The binder, a nanobody, covers a patch of strands, loops and helices on a cyanobacterial D-alanyl-D-alanine carboxypeptidase, where aromatic and aliphatic side chains lie among polar and charged ones. Every structure here is predicted, and every outcome is inferred from those predictions rather than measured.

Target sequence: MSTPNVLNSETKYGHFPYAQVNQSQLIVMSSYGQKEYQRNVEMERSAGLALFQLMNAARDRGLWLIPISGFRTVAYQANLFNRQVQRQGSEIAAARISAPPGYSEHHTGLAIDLGDGFAAGEGIPDITERFGQTRAYEWLQKNAITYGFELSYPPNNAQGVMYEPWHWRYVGSEYARQVFAQAHNTPKG

Starting nanobody: QVQLQESGGGLVQAGGSLRLSCAASGRTEGLFAMAWFRQTPGKEREFVAAIMWFLGPTLYADSVKGRLTISRGNAKNTVSLQMNVLKPDDTAVYYCAALVIVDGRATKYWGQGTQVTVSS

Backbone model:
């Protein structure tokens, strides 16, 4: 009756499809860039308010969490993914690192890439496995769930996505839990 | 791709003041924050102060709060660190850092540092 392909046919290289949230539901977490390069880091309202609480709690412990990337349109993700395909030489290789357009948790406004503003490494980008070696990450592992955030892609995750210590998703509301239900129900291998 | 130039270091007596400056140049389109760190021989680089370029609070290490003030300078992409009531323990190489975000990637760039020496 049930076929293995019903659930897997809904994924693209292990990523689940996510509808883009209505942009009217977004709030601004931070801003960066200048002139035509100016960008906002945005999250869905409930997740964004929780992220402010998480960031404030980290600050009280002497940690500087920085929000690097939040909500992404499908068009924006397509640009990121295409650049990754060019760097990696194939969609399969790119998808281990970057979700295909329409398949990013960031489309929901419930996912955030975080960095450590106090990390001293020269030239080291915060969106790497090295973030997992920072004091900010150590604190997040113990405390993020209190604020409704969990790590989306731990080592050896059931989706087959590369370990992403920077990428956290909000599950603190019933709506958010429904959005991520399929990701939670994926059997571990 | 981002170059940082610190200036304003030097020798000062305890209780004195200095003003450090740092200018960022090059590919600064994604500038997110600028910060000061310092390092004494044999110790790790430690955070001093940071300013978010557009939105967000200024941040200070507890050891410098109330004595050091980070602010934007008058020139483009410039930050200053006003250092008051200096102590011998403030002796260090002070490094400027810029945090830049492009295409969802954050990168930190460092200057070469400027020496601050506080004599007793």
């Amino acid at each position: 009756m049930s076929t293995p392909n019903v659930l897997n046919s809904e994924t693209k290289y292990g990523h689940f499809p996510y509808a883009q949230v209505n942009q009217s539901q977004l709030i601004v977490m931070s801003s960066y860039g200048q002139k035509e390069y100016q960008r906002n880091v945005e999250m869905e309202r409930s997740a964004g308010l929780a992220l402010f609480q998480l960031m404030n709690a980290a600050r009280d412990r002497g940690l500087w969490l920085i929000p690097i990337s939040g909500f992404r349109t499908v068009a924006y993700q397509a640009n990121l993914f295409n650049r990754q395909v060019q760097r990696q030489g194939s969609e399969i290789a790119a998808a281990r690192i970057s979700a295909p357009p329409g398949y990013s948790e960031h489309h929901t406004g419930l996912a955030i890439d975080l960095g450590d503003g106090f990390a001293a490494g020269e030239g080291i980008p915060d969106i790497t496995e090295r973030f997992g070696q920072t004091r900010a990450y150590e604190w997040l592992q113990k405390n993020a769930i209190t604020y409704g955030f969990e790590l989306s892609y731990p080592p050896n995750n059931a989706q087959g996505v590369m370990y992403e210590p920077w990428h956290w998703r909000y599950v603190g509301s019933e709506y958010a839990r429904q959005v991520f239900a399929q990701a939670h129900n994926t059997p571990k291998g | 791709q981002v170059q940082l130039q610190e200036s304003g270091g030097g020798l000062v007596q305890a209780g004195g003041s200095l003003r450090l400056s740092c200018a960022a140049s090059g590919r600064t389109e994604g500038l997110f924050a600028m910060a000061w760190f310092r390092q004494t021989p044999g110790k790790e680089r430690e955070f001093v102060a940071a300013i978010m370029w557009f939105l967000g609070p200024t941040l200070y290490a507890d050891s410098v709060k109330g004595r050091l003030t980070i602010s934007r300078g008058n020139a483009k992409n410039t930050v200053s660190l006003q250092m008051n009531v200096l102590k011998p323990d403030d002796t260090a190489v002070y490094y400027c850092a810029a945090l830049v975000i492009v295409d969802g990637r954050a990168t930190k760039y460092w200057g070469q540092g400027t020496q601050v020496t506080v004599s007793s």

Numbering runs sequentially along each chain, with no antibody scheme. Each variant mutates the template, the best nanobody so far.

## Variant 1

In the binder, L59 (CDR2) rests on target W64, while in CDR3, I101 meets target Y32 and I68, and R105 grazes I68 and I127. What follows from L to T at position 59, I to V at 101 and R to S at 105?

The variant ranks lower and has no reliable pose. Smaller side chains may cover less hydrophobic surface, though no mutation can be singled out.

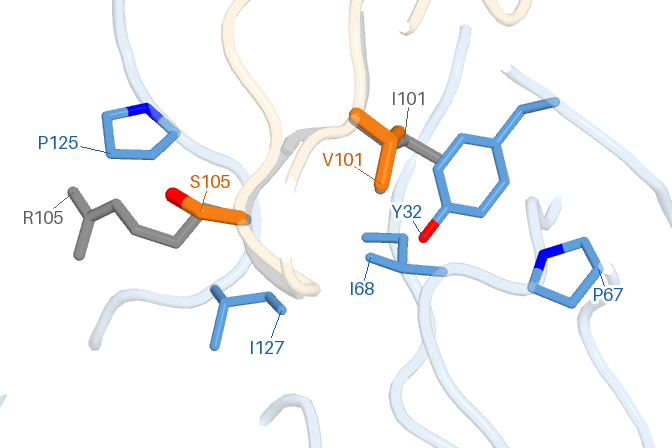
I to V at 101 and R to S at 105, overlaid on the template's pose near target Y32, I68 and I127, with old side chains gray, new ones orange and target residues blue. Each close-up shows one of several predicted models, with close polar atoms joined by dashes; the discussion ignores those that don't recur across predictions.

## Variant 2

In CDR1, E29 contacts target Y37 and the Q34 backbone, G30 skims target Y32 and G33, and A33 touches target W64. How do E to D at position 29, G to R at 30 and A to G at 33 fare?

Together they are expected to hurt. The pose is uncertain, so contacts cannot explain why.

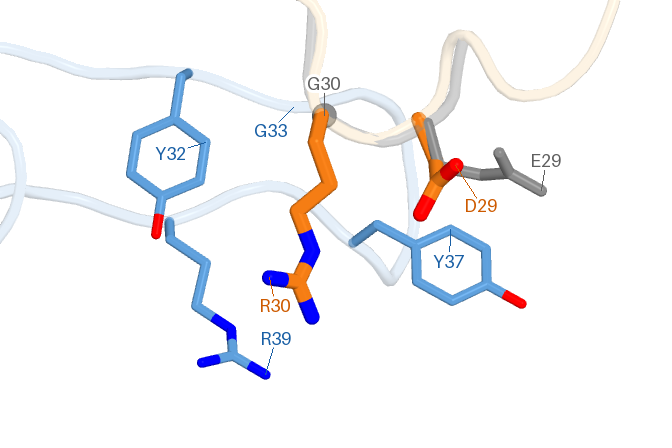
E to D at 29 and G to R at 30, overlaid near target Y32, G33 and Y37.

## Variant 3

D103 in CDR3 lies against target L80 and forms a salt bridge with R83. What does D to Q at position 103 do?

It is predicted to diminish binding. No dependable pose emerges, but neutral glutamine presumably gives up the attraction to the arginine.

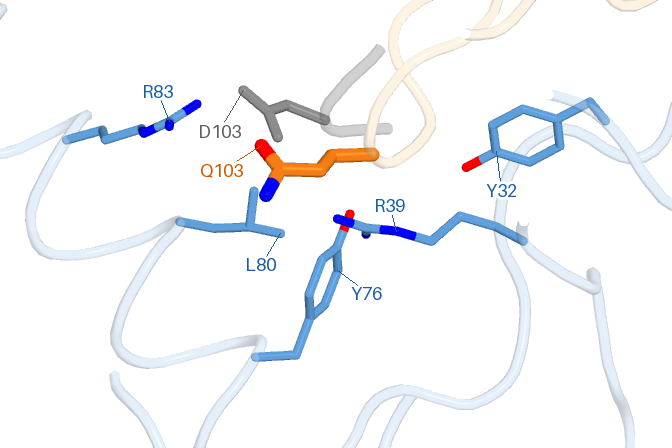
D to Q at 103, overlaid near target L80 and R83.

## Variant 4

A50 in CDR2 sits against target W64. What happens with A to R at position 50?

This variant ranks lower and cannot be placed confidently. A long, charged side chain probably fits poorly where a methyl group meets the tryptophan.

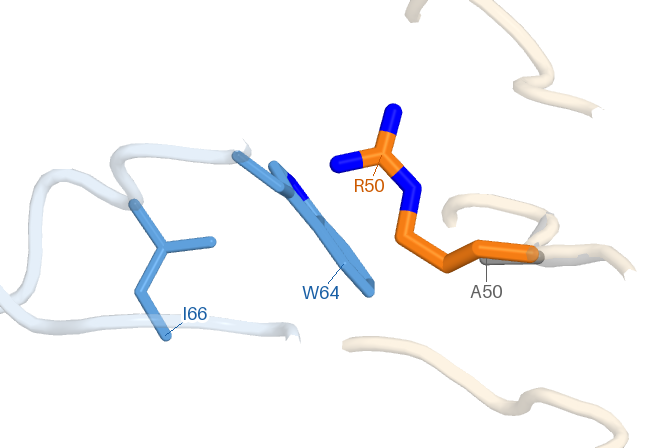
A to R at 50, overlaid near target W64 and I66.

## Variant 5

Binder E29 contacts target Q34 and Y37, binder L59 meets W64, and K108 in CDR3 brushes the target around G117. What about E to V at position 29, L to D at 59 and K to R at 108?

Predicted binding diminishes, with no clear pose. As in variant 1, a polar residue at 59 may suit target W64 poorly, but neither variant isolates that mutation.

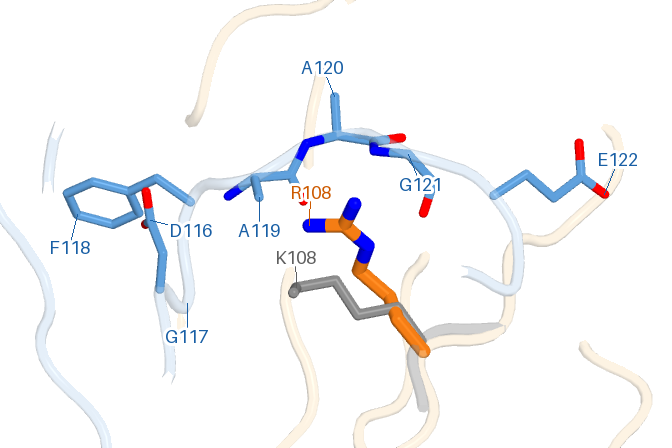
K to R at 108, overlaid near target D116 through E122.

## Variant 6

G104 in CDR3 has only glancing contact with target I68, S69, Y76 and I127. How does G to N at position 104 compare?

It ranks higher and becomes the template. Asparagine hydrogen-bonds to target S69 and Y76, so the gain likely comes from reaching polar partners that glycine cannot.

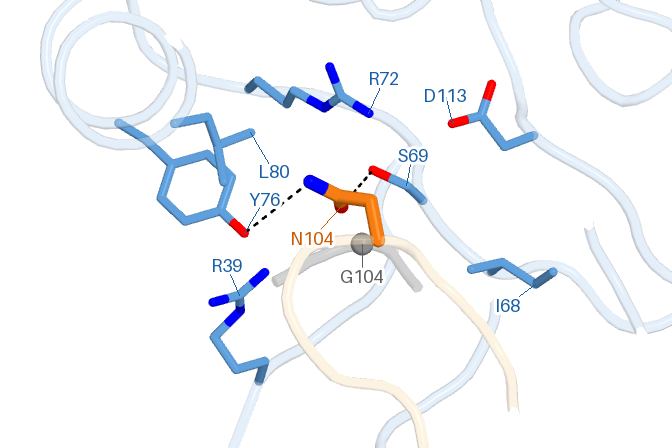
G to N at 104, beside target S69 and Y76.

## Variant 7

L55 in CDR2 now leans on target V28 and S31. What comes of L to M at position 55?

The mutation is expected to hurt, and the pose is doubtful. Methionine is also hydrophobic, so leucine's branched shape may matter.

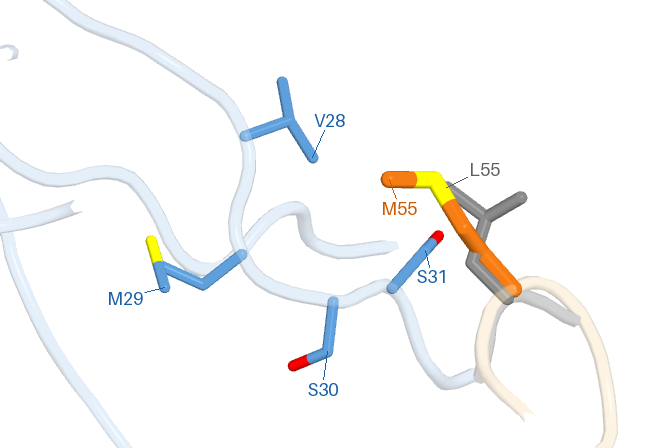
L to M at 55, beside target V28 through S31.

## Variant 8

Binder L55 still contacts target V28 and S31. What is the effect of L to G at position 55?

The variant ranks far lower, without a trustworthy pose. Glycine removes the side chain and may loosen the loop, plausibly costing more than methionine does.

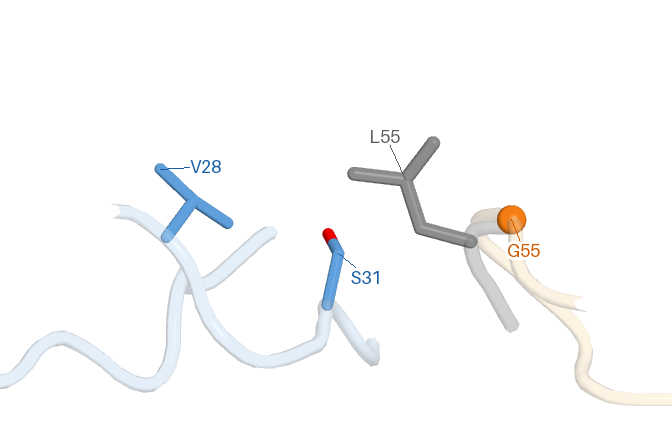
L to G at 55, overlaid near target V28 and S31.

## Variant 9

F32 in CDR1 touches target Y32 and I66, M52 in CDR2 meets target W64, and A106 in CDR3 meets target I68. Where do F to A at position 32, M to F at 52 and A to S at 106 lead?

They are predicted to boost binding greatly, and all enter the template. Binder F52 spans target M55, W64 and I66, binder S106 hydrogen-bonds to D126, and binder A32 still touches Y32. Elsewhere, binder P57 gains contact with target M55, while E29 and N104 lose their bonds to target Q34 and Y76, respectively. Broader aromatic packing and new polar bonds may both contribute, but their shares are unknown.

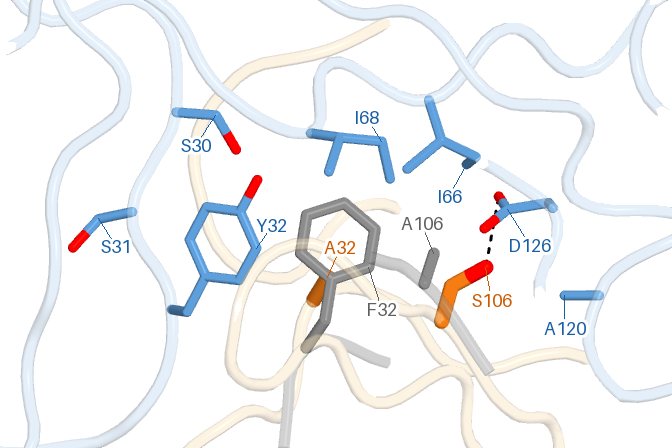
A to S at 106 and F to A at 32, with target Y32, I66, I68 and D126.

## Variant 10

P57 in CDR2 rests on target M55 and R59. In CDR3, S106 bonds to target D126, and T107 grazes target A120 and G121. What results from P to E at position 57, S to G at 106 and T to A at 107?

The combination ranks far lower, and its pose is unresolved. Losing the proline's packing or the serine's hydroxyl could be responsible.

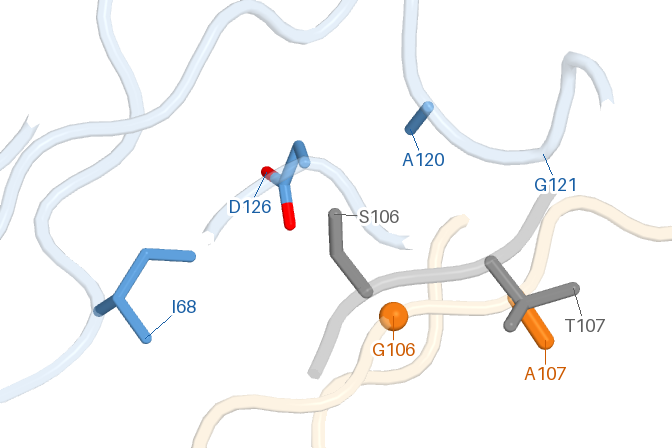
S to G at 106 and T to A at 107, overlaid near target A120, G121 and D126.

## Variant 11

L99 in CDR3 nestles among target W64, I66, G117 and A120. How does L to K at position 99 fare?

It is expected to hurt badly. Lysine gains a salt bridge with target D126 and a hydrogen bond to the D116 backbone, but loses contact with W64 and A120, and binder F52 leaves target M55. The new bonds probably cannot repay the cost of putting a charge in hydrophobic surroundings.

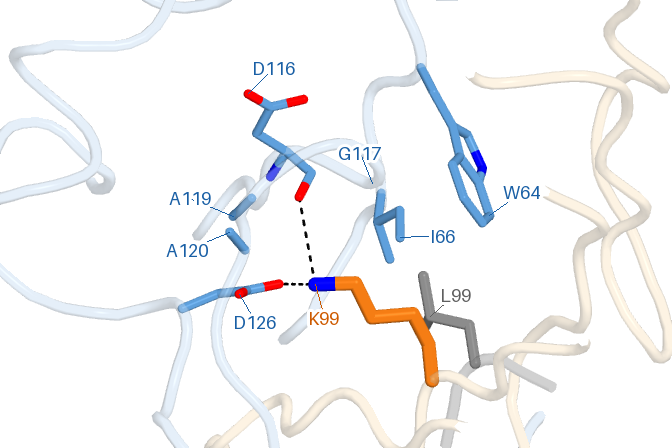
L to K at 99, among target W64, I66, D116 and D126.

## Variant 12

Binder A32, F54 (CDR2) and I101 all touch target Y32, with F54 also meeting S31 and I101 meeting I68. What do A to G at position 32, F to T at 54 and I to L at 101 do?

The variant ranks higher and is the new template. Binder T54 hydrogen-bonds to the target's S31 backbone, L101 keeps isoleucine's partners, and G32 makes little contact. Binder F52 adds target P67, and N104 trades its bond to target S69 for one to Y76. Threonine's bond or a subtly resettled interface may explain the gain, which belongs to the set.

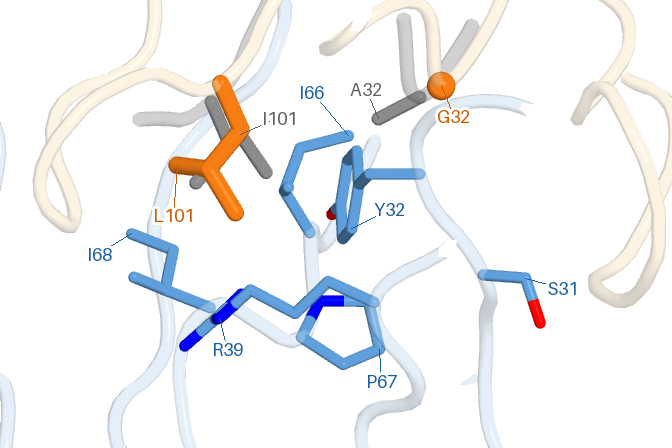
I to L at 101 and A to G at 32, near target S31, Y32 and I68.

## Variant 13

Binder E29 now contacts target G33 and Y37, L55 lies on target V28 and M29, and S106 bonds to target D126. What follows E to Q at position 29, L to N at 55 and S to G at 106?

Predicted binding diminishes sharply, leaving no convincing pose. Earlier losses involving positions 55 and 106 make both plausible causes, without clearing position 29.

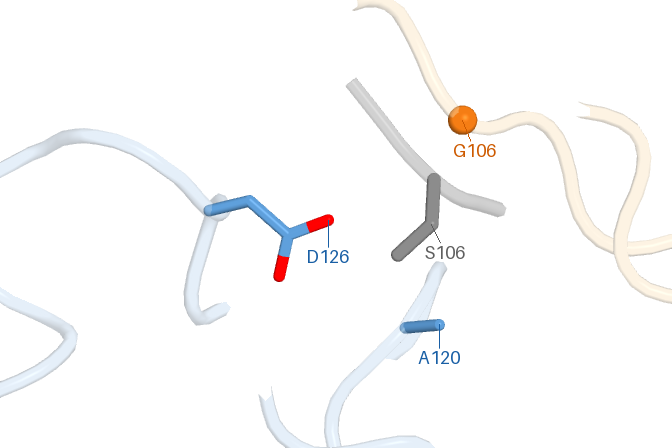
S to G at 106, overlaid near target A120 and D126.

## Variant 14

Binder L59 lies against target R59 and W64. How does L to V at position 59 compare?

It ranks far lower. Valine keeps contact with W64 but loses the arginine, suggesting that reach matters as well as hydrophobicity. The earlier threonine and aspartate variants are consistent with this.

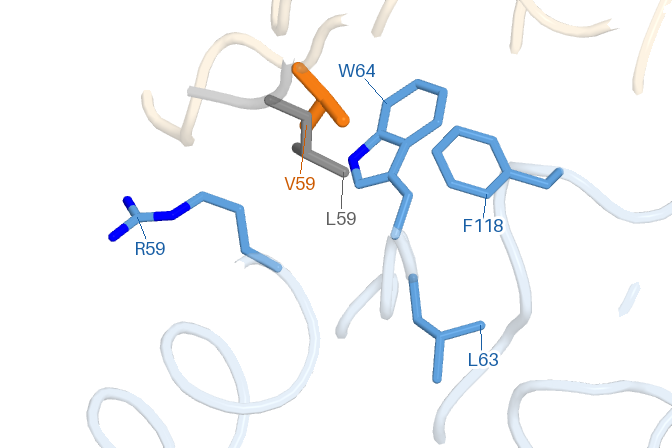
L to V at 59, beside target R59 and W64.

## Variant 15

Binder P57 sits on the target helix at M55 and R59. What happens with P to N at position 57?

The mutation is expected to hurt greatly, and no reliable pose results. Proline's ring may both cover the helix and stiffen CDR2, which would also fit the glutamate in variant 10.

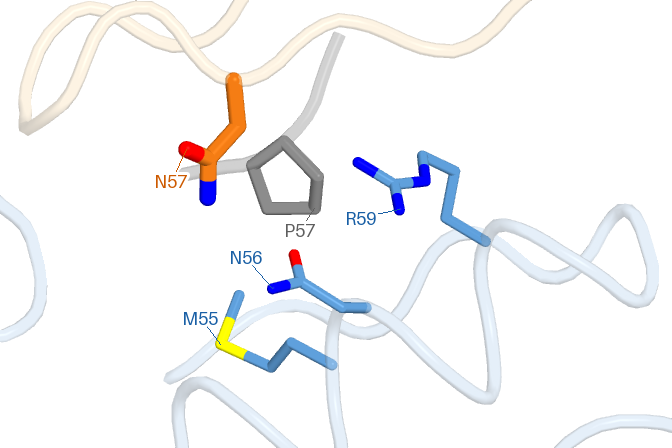
P to N at 57, overlaid near target M55, N56 and R59.

## What the target wants

Variant 12 is the best overall, ranking far higher than the start, with a confidently predicted interface. It carries F to G at position 32, M to F at 52, F to T at 54, I to L at 101, G to N at 104 and A to S at 106.

Final sequence: QVQLQESGGGLVQAGGSLRLSCAASGRTEGLGAMAWFRQTPGKEREFVAAIFWTLGPTLYADSVKGRLTISRGNAKNTVSLQMNVLKPDDTAVYYCAALVLVDNRSTKYWGQGTQVTVSS

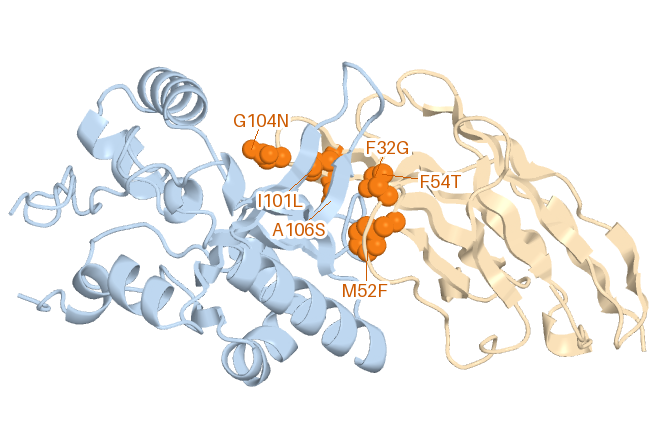
The final complex, with the target pale blue, the binder pale orange and side chains that differ from the start as orange spheres.

The predictions favor hydrophobic cover around target W64 and I66: a small residue at binder position 50, leucines at 59 and 99, and phenylalanine at 52. Binder L55 and P57 extend this cover to the target's strand and helix, L101 covers target Y32 and I68, and the unmutated framework residues F37 and F47 meet target F118.

Around that core, they favor short polar side chains: binder N104 toward target R39 and Y76, S106 toward target D126, and T54 toward the target's S31 backbone. Aspartate is preferred to glutamine at 103. Of the retained mutations, only the one at 104 is tested alone.

The changes to avoid, as modelled, are adding charge beside target W64, shortening binder L59, and replacing L55 or P57. Removing the S106 hydroxyl also looks unfavorable, though that evidence comes only from combined mutations.